# Mutating a nanobody against a DUF1631 domain-containing protein

Target, a DUF1631 domain-containing protein: MITEEEWQKLKVGDVVWLASQEVVEPMRLIISKITEHRFYCGKSCFDKKNYIFFMSLSDAIQAVNFRLKIQIEKIQAQIKSNLNMKE

Starting nanobody, numbered sequentially: QVQLVESGGGLVQAGGSLRLSCAASGLNLSLFPTGWFRQAPGKEREFVAAIYGGGSTEYADSVKGRFTISRDNSKNTQYLQMNSLKPEDTAVYYCAASFGGYIVRGGGDLYWGQGTQVTVSS

All structures and effects described here are computational predictions judged at the binding interface, not measurements.

## G53N/S56D/Y102R

What do G53N/S56D in the nanobody's CDR2 loop and Y102R in CDR3 do?

Result: The variant is far more likely to bind, by the model, and becomes the parent for further mutations. The starting nanobody has no reliable placement on the target. Now binder N53 hydrogen-bonds to the backbone of target K48, Y51 and F53, D56 forms a salt bridge with target K48, and R102 pairs backbones with target K49. An acid plausibly suits this lysine-bearing loop, though no single mutation can take the credit.

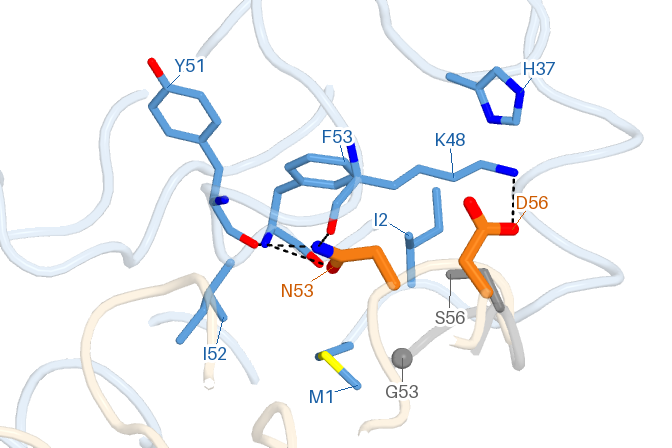
G53N/S56D near target K48, Y51 and F53, with the old binder laid onto the new pose, old side chains gray, new ones orange and target residues blue. Dashes in these pictures mark polar contacts in a single prediction; the discussion ignores those that don't recur across predictions.

## N53Y/D56E/G100Q

How do larger side chains fare, with N53Y/D56E in CDR2 and G100Q in CDR3?

Result: Predicted affinity falls sharply, and the parent stays. Binder Y53 rests against target M1, I2 and F54 but lacks the asparagine's hydrogen bonds. Q100 loses the glycine's backbone bond to target Q21. E56 forms salt bridges with target K48 and K49, so lost hydrogen bonds seem a likelier cause than charge pairing.

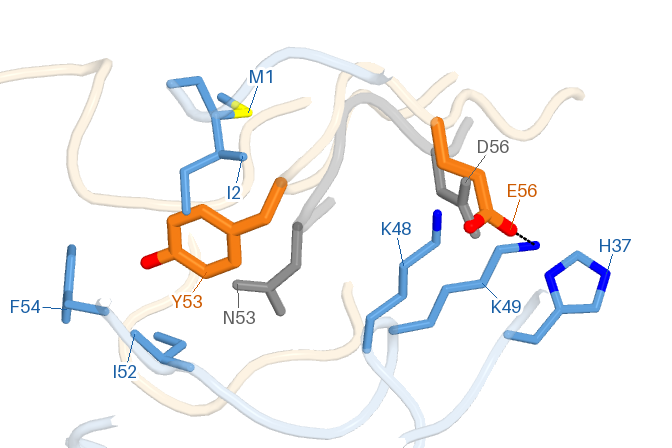
N53Y/D56E beside target M1, I2, K48, K49 and F54.

## N53G/G100Y

What if CDR2 position 53 returns to glycine while CDR3 position 100 becomes tyrosine?

Result: This variant is expected to be a stronger binder and is the new parent. Binder G53 gives up the asparagine's hydrogen bonds. Y100, in place of a backbone bond to target Q21, lies against target Q21 and R67 and hydrogen-bonds to Q71. A ring covering those long side chains may outweigh the contacts lost in CDR2.

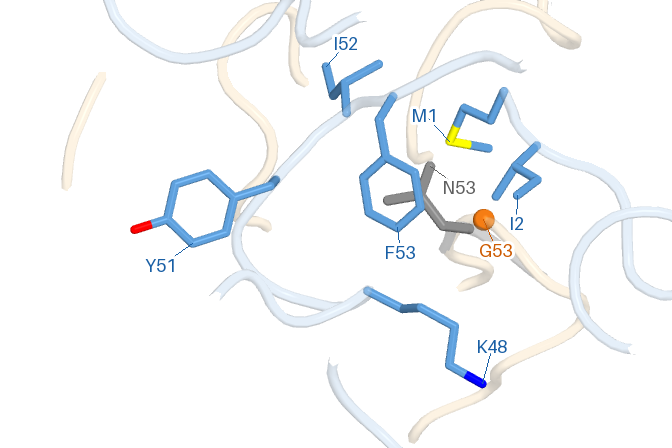
N53G with target M1, I2, K48, Y51 and F53.

## G26R/L31G/F99M

What follows from G26R/L31G in CDR1 together with F99M in CDR3?

Result: The combination is predicted to diminish binding greatly and is dropped. Binder L31 sits among target F54, D59, Q62 and A63, and glycine has no side chain to fill that space. M99 retains the contacts with target F66 and R67 and adds I70, while position 26 still only grazes F66. The missing leucine is the likeliest cause.

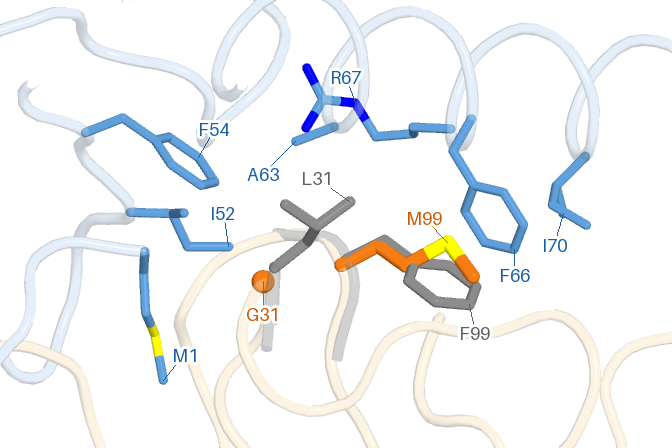
F99M and L31G with target F54, A63, F66, R67 and I70.

## L31K/G55P/E58D

How does the parent respond to L31K in CDR1 and G55P/E58D in CDR2?

Result: The variant is far less likely to bind, by the model, and is set aside. It has no dependable bound position, so only the parent offers clues. Lysine would put a charge where binder L31 meets target F54 and A63, and proline could strain CDR2. The parent's G55 and E58 hardly reach the target.

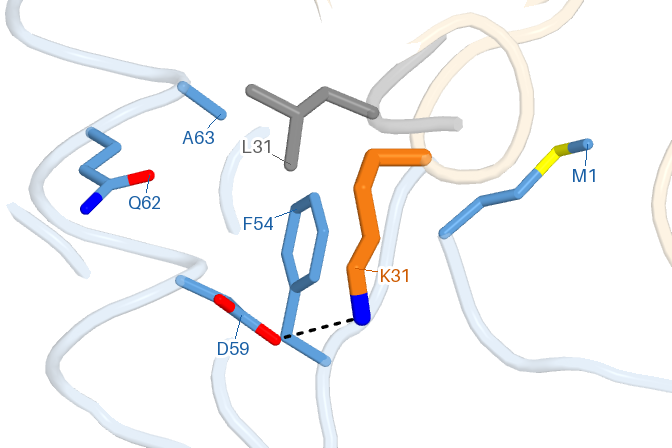
L31K beside target F54, D59, Q62 and A63.

## G26D/L27D/G53Y

What happens with two aspartates in CDR1 and a tyrosine at CDR2 position 53?

Result: These mutations are expected to reduce affinity greatly, so the parent stands. Binder D27 loses the leucine's contact with target F66, although D26, N28 and L29 now meet that ring. Y53 presses on target M1 and T3, while the backbone bonds from binder S30 and G54 to target M1 and I2 disappear. Its bulk may push the target's N-terminus out of place.

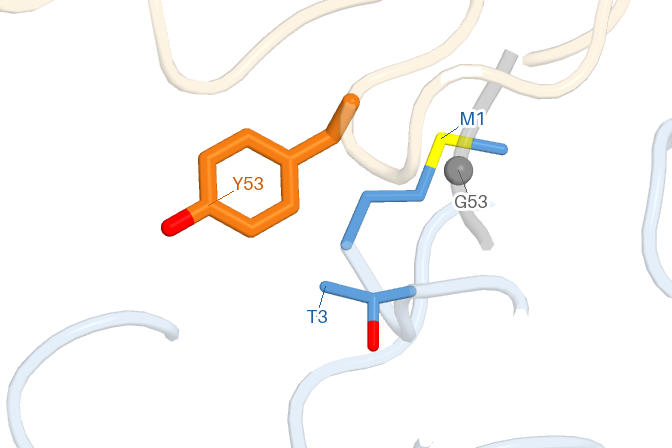
G53Y near target M1 and T3, with the old binder laid onto the new pose.

## L31I/Y52W

What is the effect of two conservative mutations, L31I in CDR1 and Y52W in CDR2?

Result: The variant is expected to be a much weaker binder and is not kept. Binder I31 still touches target F54 but loses D59, Q62 and A63, suggesting that shape matters as well as hydrophobicity. W52 adds target N50 to its K49 contact, and CDR2 gains polar bonds to target K48 and K49, without rescuing the variant.

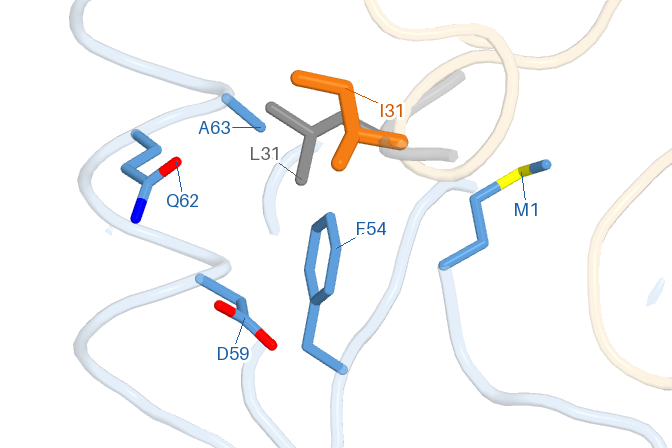
L31I with target F54, D59, Q62 and A63.

## L31S/Y100F

What comes of pairing L31S in CDR1 with Y100F in CDR3?

Result: Predicted affinity falls steeply, and the parent is retained. No trustworthy complex emerges. Serine is probably too small and polar to replace binder L31 against target F54 and A63, and phenylalanine lacks the hydroxyl that Y100 can offer target Q71. The two effects cannot be separated.

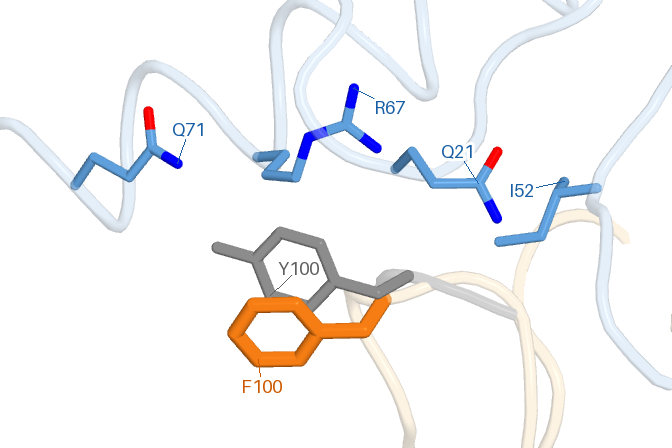
Y100F near target Q21, R67 and Q71, with the variant laid onto the parent's pose.

## G26S/S30A

How do two small CDR1 substitutions, G26S/S30A, play out?

Result: Predicted affinity is essentially unchanged, and the parent stays. Binder position 26 still only brushes target F66, and A30 keeps the serine's hydrogen bond to target M1. That bond joins two backbones, which probably explains why the hydroxyl is dispensable.

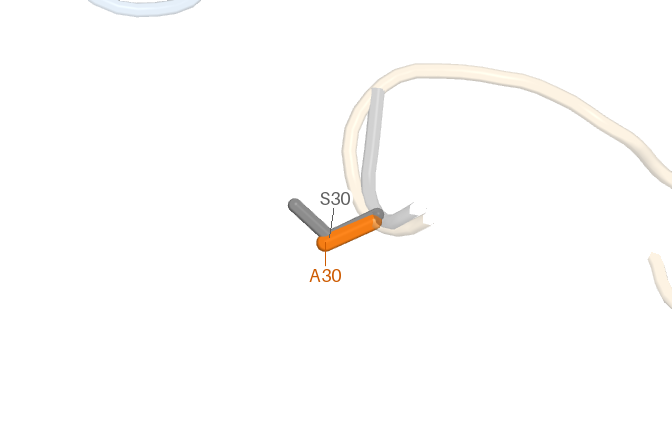
S30A, with no target residue close enough to be drawn.

## L31D/G53K/Y100Q

What if all three loops change, with L31D in CDR1, G53K in CDR2 and Y100Q in CDR3?

Result: The set is predicted to diminish binding severely and is discarded. The nanobody cannot be placed with confidence. Judging from the parent, D31 would bring like charge near target D59, K53 would approach target K48, and Q100 would remove the ring lying against target Q21 and R67. Any of these could contribute.

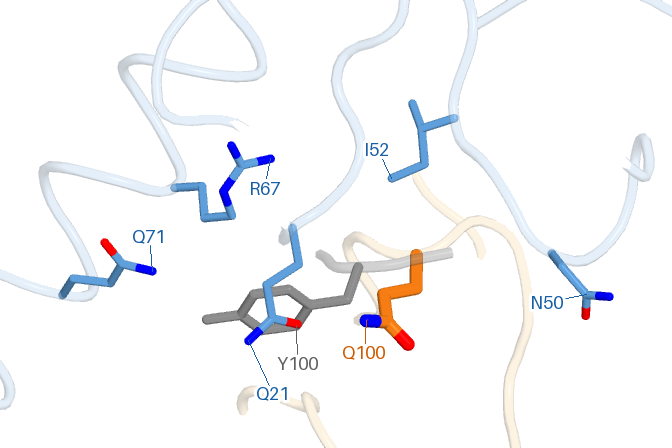
Y100Q with target Q21, R67 and Q71.

## G54T/D56E/F99V

What do G54T/D56E in CDR2 and F99V in CDR3 bring?

Result: By the model, this variant is much less likely to bind, and it is not carried forward. It finds no convincing position on the target. In the parent, G54 pairs backbones with target I2, D56 pairs charges with target K48, and F99 lies against target F66 and R67. Threonine may distort the glycine's turn, and valine may be too short to replace the ring.

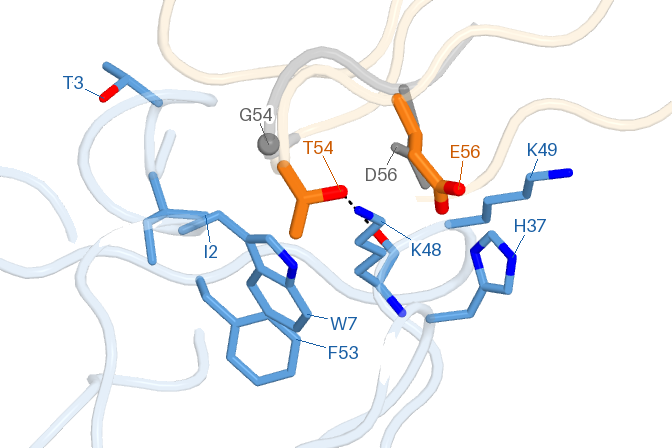
G54T/D56E near target I2, W7, H37 and K48.

## L27M/L31R

What happens when two CDR1 leucines become methionine and arginine?

Result: The variant is expected to be a weaker binder, so the parent remains. Binder M27 preserves the contact with target F66. R31 keeps target F54 and Q62, hydrogen-bonding to the latter, but loses D59 and A63. Arginine's hydrocarbon stem may stand in for leucine, though only partly.

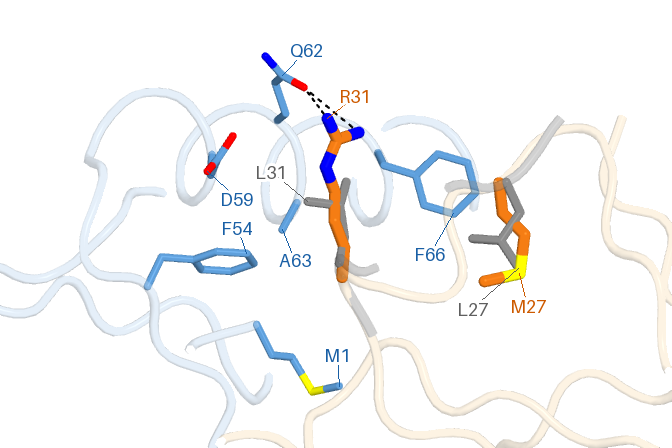
L27M/L31R with target F54, Q62, A63 and F66.

## F32W/G54Y

How does added aromatic bulk fare, with F32W in CDR1 and G54Y in CDR2?

Result: The pair is expected to reduce affinity substantially and is dropped. Binder W32 adds target I52 to A63 and F66, and Y54 keeps its backbone bond while spreading over target M1, I2, K48 and K49. However, binder L31, Y52 and D56 lose their packing against target A63, K49 and K48, respectively. The larger rings seem to gain contacts at their neighbors' expense.

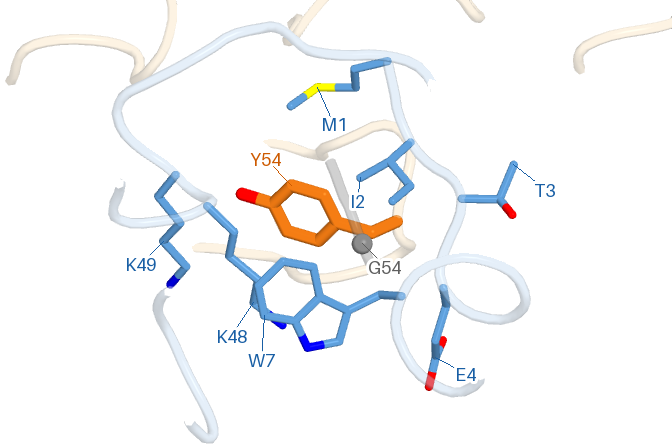
G54Y among target M1, I2, K48 and K49.

## E58Q/G101P

What is the effect of E58Q in CDR2 alongside G101P in CDR3?

Result: Predicted affinity falls a long way, and the parent is kept. The variant's placement is uncertain. In the parent, E58 only skims target K49, and G101 the loop from K49 to I52, so lost contacts explain little. Proline may forbid a backbone shape that CDR3 needs.

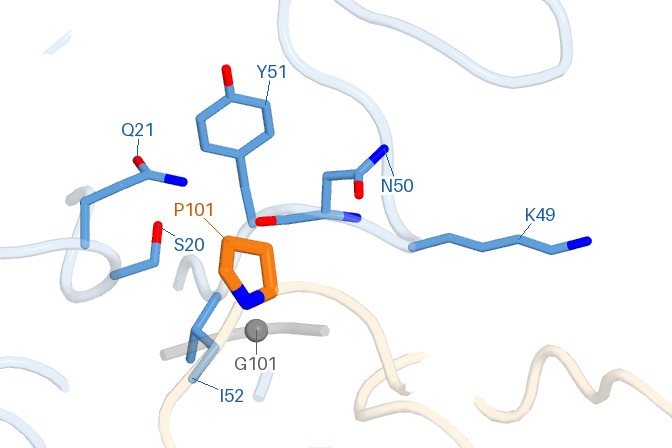
G101P near target Q21 and K49 to I52, with the variant laid onto the parent's pose.

## P33E/Y52E

What if glutamates replace P33 in CDR1 and Y52 in CDR2?

Result: The variant is expected to be a far weaker binder and is set aside. No reliable complex is predicted. The parent's P33 nestles against target M1 and I52, a nonpolar patch where burying a charge is probably costly. Binder Y52 lies against target K49, and glutamate would remove that ring, although it offers an opposite charge.

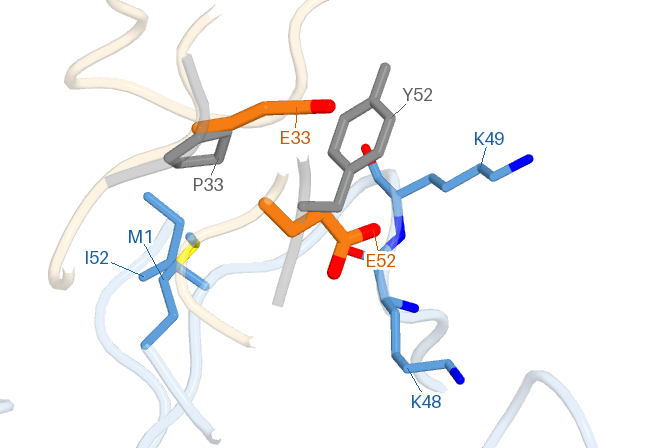
P33E/Y52E near target M1, K49 and I52, with the variant laid onto the parent's pose.

## D56T/G101D

What comes of removing an aspartate from CDR2 and adding one to CDR3?

Result: The exchange is predicted to diminish binding, and the parent stands. Binder T56 touches target K49 but loses the salt bridge to K48. D101 gains hydrogen bonds with target Q21 yet sits near the negative E22. The lost attraction and new repulsion probably outweigh those bonds.

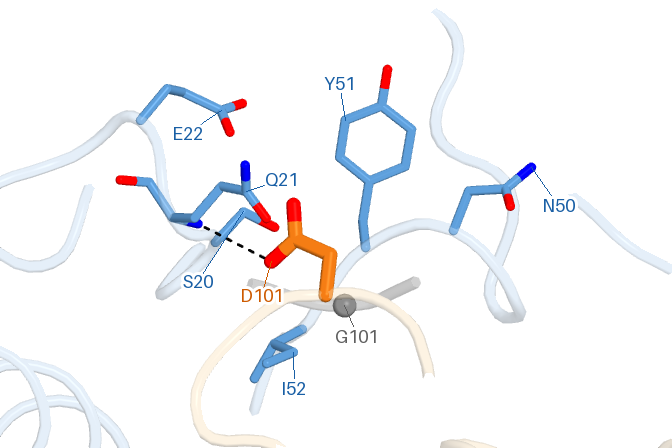
G101D beside target S20, Q21 and E22.

## S98D/I103R

How do two opposite charges in CDR3, S98D/I103R, affect the design?

Result: They are predicted to boost binding, and the variant becomes the parent. Binder I103 has no lasting target contact, whereas R103 lies against target K49 and pairs with its backbone. D98, like the serine, only grazes target I52. Binder F99 and R102 stop packing against target R67 and N50, respectively. The contacts suggest a CDR3 adjustment around R103, though neither mutation is tested alone.

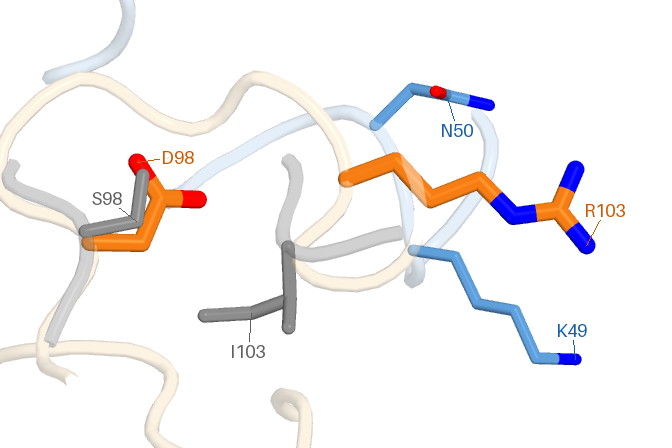
S98D/I103R with target K49 and N50, with the old binder laid onto the new pose.

## L27M/G101Q

What do L27M in CDR1 and G101Q in CDR3 do to this parent?

Result: The variant is far less likely to bind, by the model, and is not kept. It lacks a dependable bound position. Binder M27 preserves contact with target F66 in L27M/L31R, so suspicion falls on Q101. The parent's glycine passes close to target Q21 and N50 to I52, where a side chain may fit poorly.

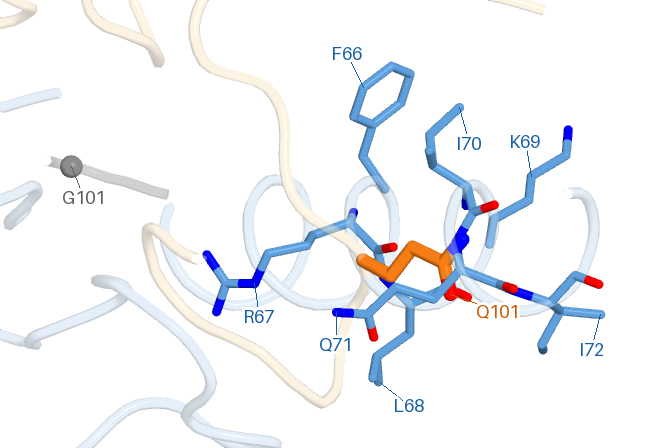
G101Q with target F66 to I72, with the variant laid onto the parent's pose.

## S56D/S98D/G100Y/Y102R/I103R

The best design carries these five mutations, with position 53 back at glycine. Its interface is confidently predicted, and it is expected to be a much stronger binder than the starting nanobody.

Final sequence: QVQLVESGGGLVQAGGSLRLSCAASGLNLSLFPTGWFRQAPGKEREFVAAIYGGGDTEYADSVKGRFTISRDNSKNTQYLQMNSLKPEDTAVYYCAADFYGRRVRGGGDLYWGQGTQVTVSS

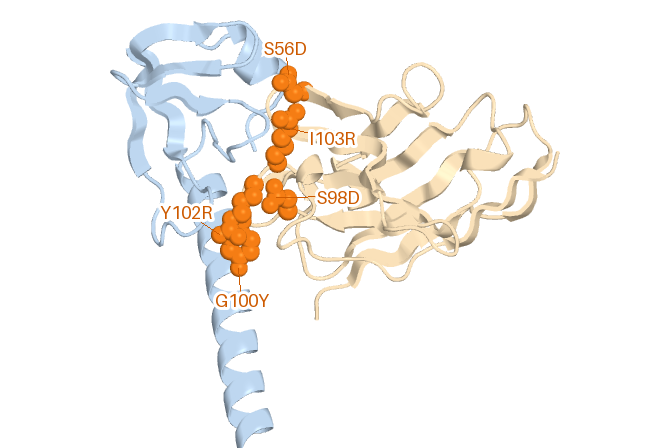
The whole final complex, with the target pale blue, the binder pale orange and side chains that differ from the start as orange spheres.

## What does this target want from a binder?

The predictions favor hydrophobic side chains against the target helix bearing A63 and F66. Binder V2, L27, F32 and F99 gather around target F66, L31 fits between target F54 and the helix, and P33 covers target M1 and I52. Every variant replacing L31 fares worse, though each carries other mutations too.

At the target's lysine loop, they favor aspartate at binder 56 to pair with K48, and binder Y52, E58 and R103 against K49. In CDR3, they favor tyrosine at 100 against target Q21 and R67, and arginine at 102, which forms a salt bridge with target E22 in the final design. Backbone hydrogen bonds link binder 30, 54, 99, 100 and 103 to target M1, I2, R67, Q21 and K49, respectively.

The predictions appear to disfavor bulk at binder 53 and 54, replacement of G101, and charge at 27, 31 or 33. These inferences come from combined mutations, several of which show that adding contacts can still lower predicted affinity when existing ones are lost.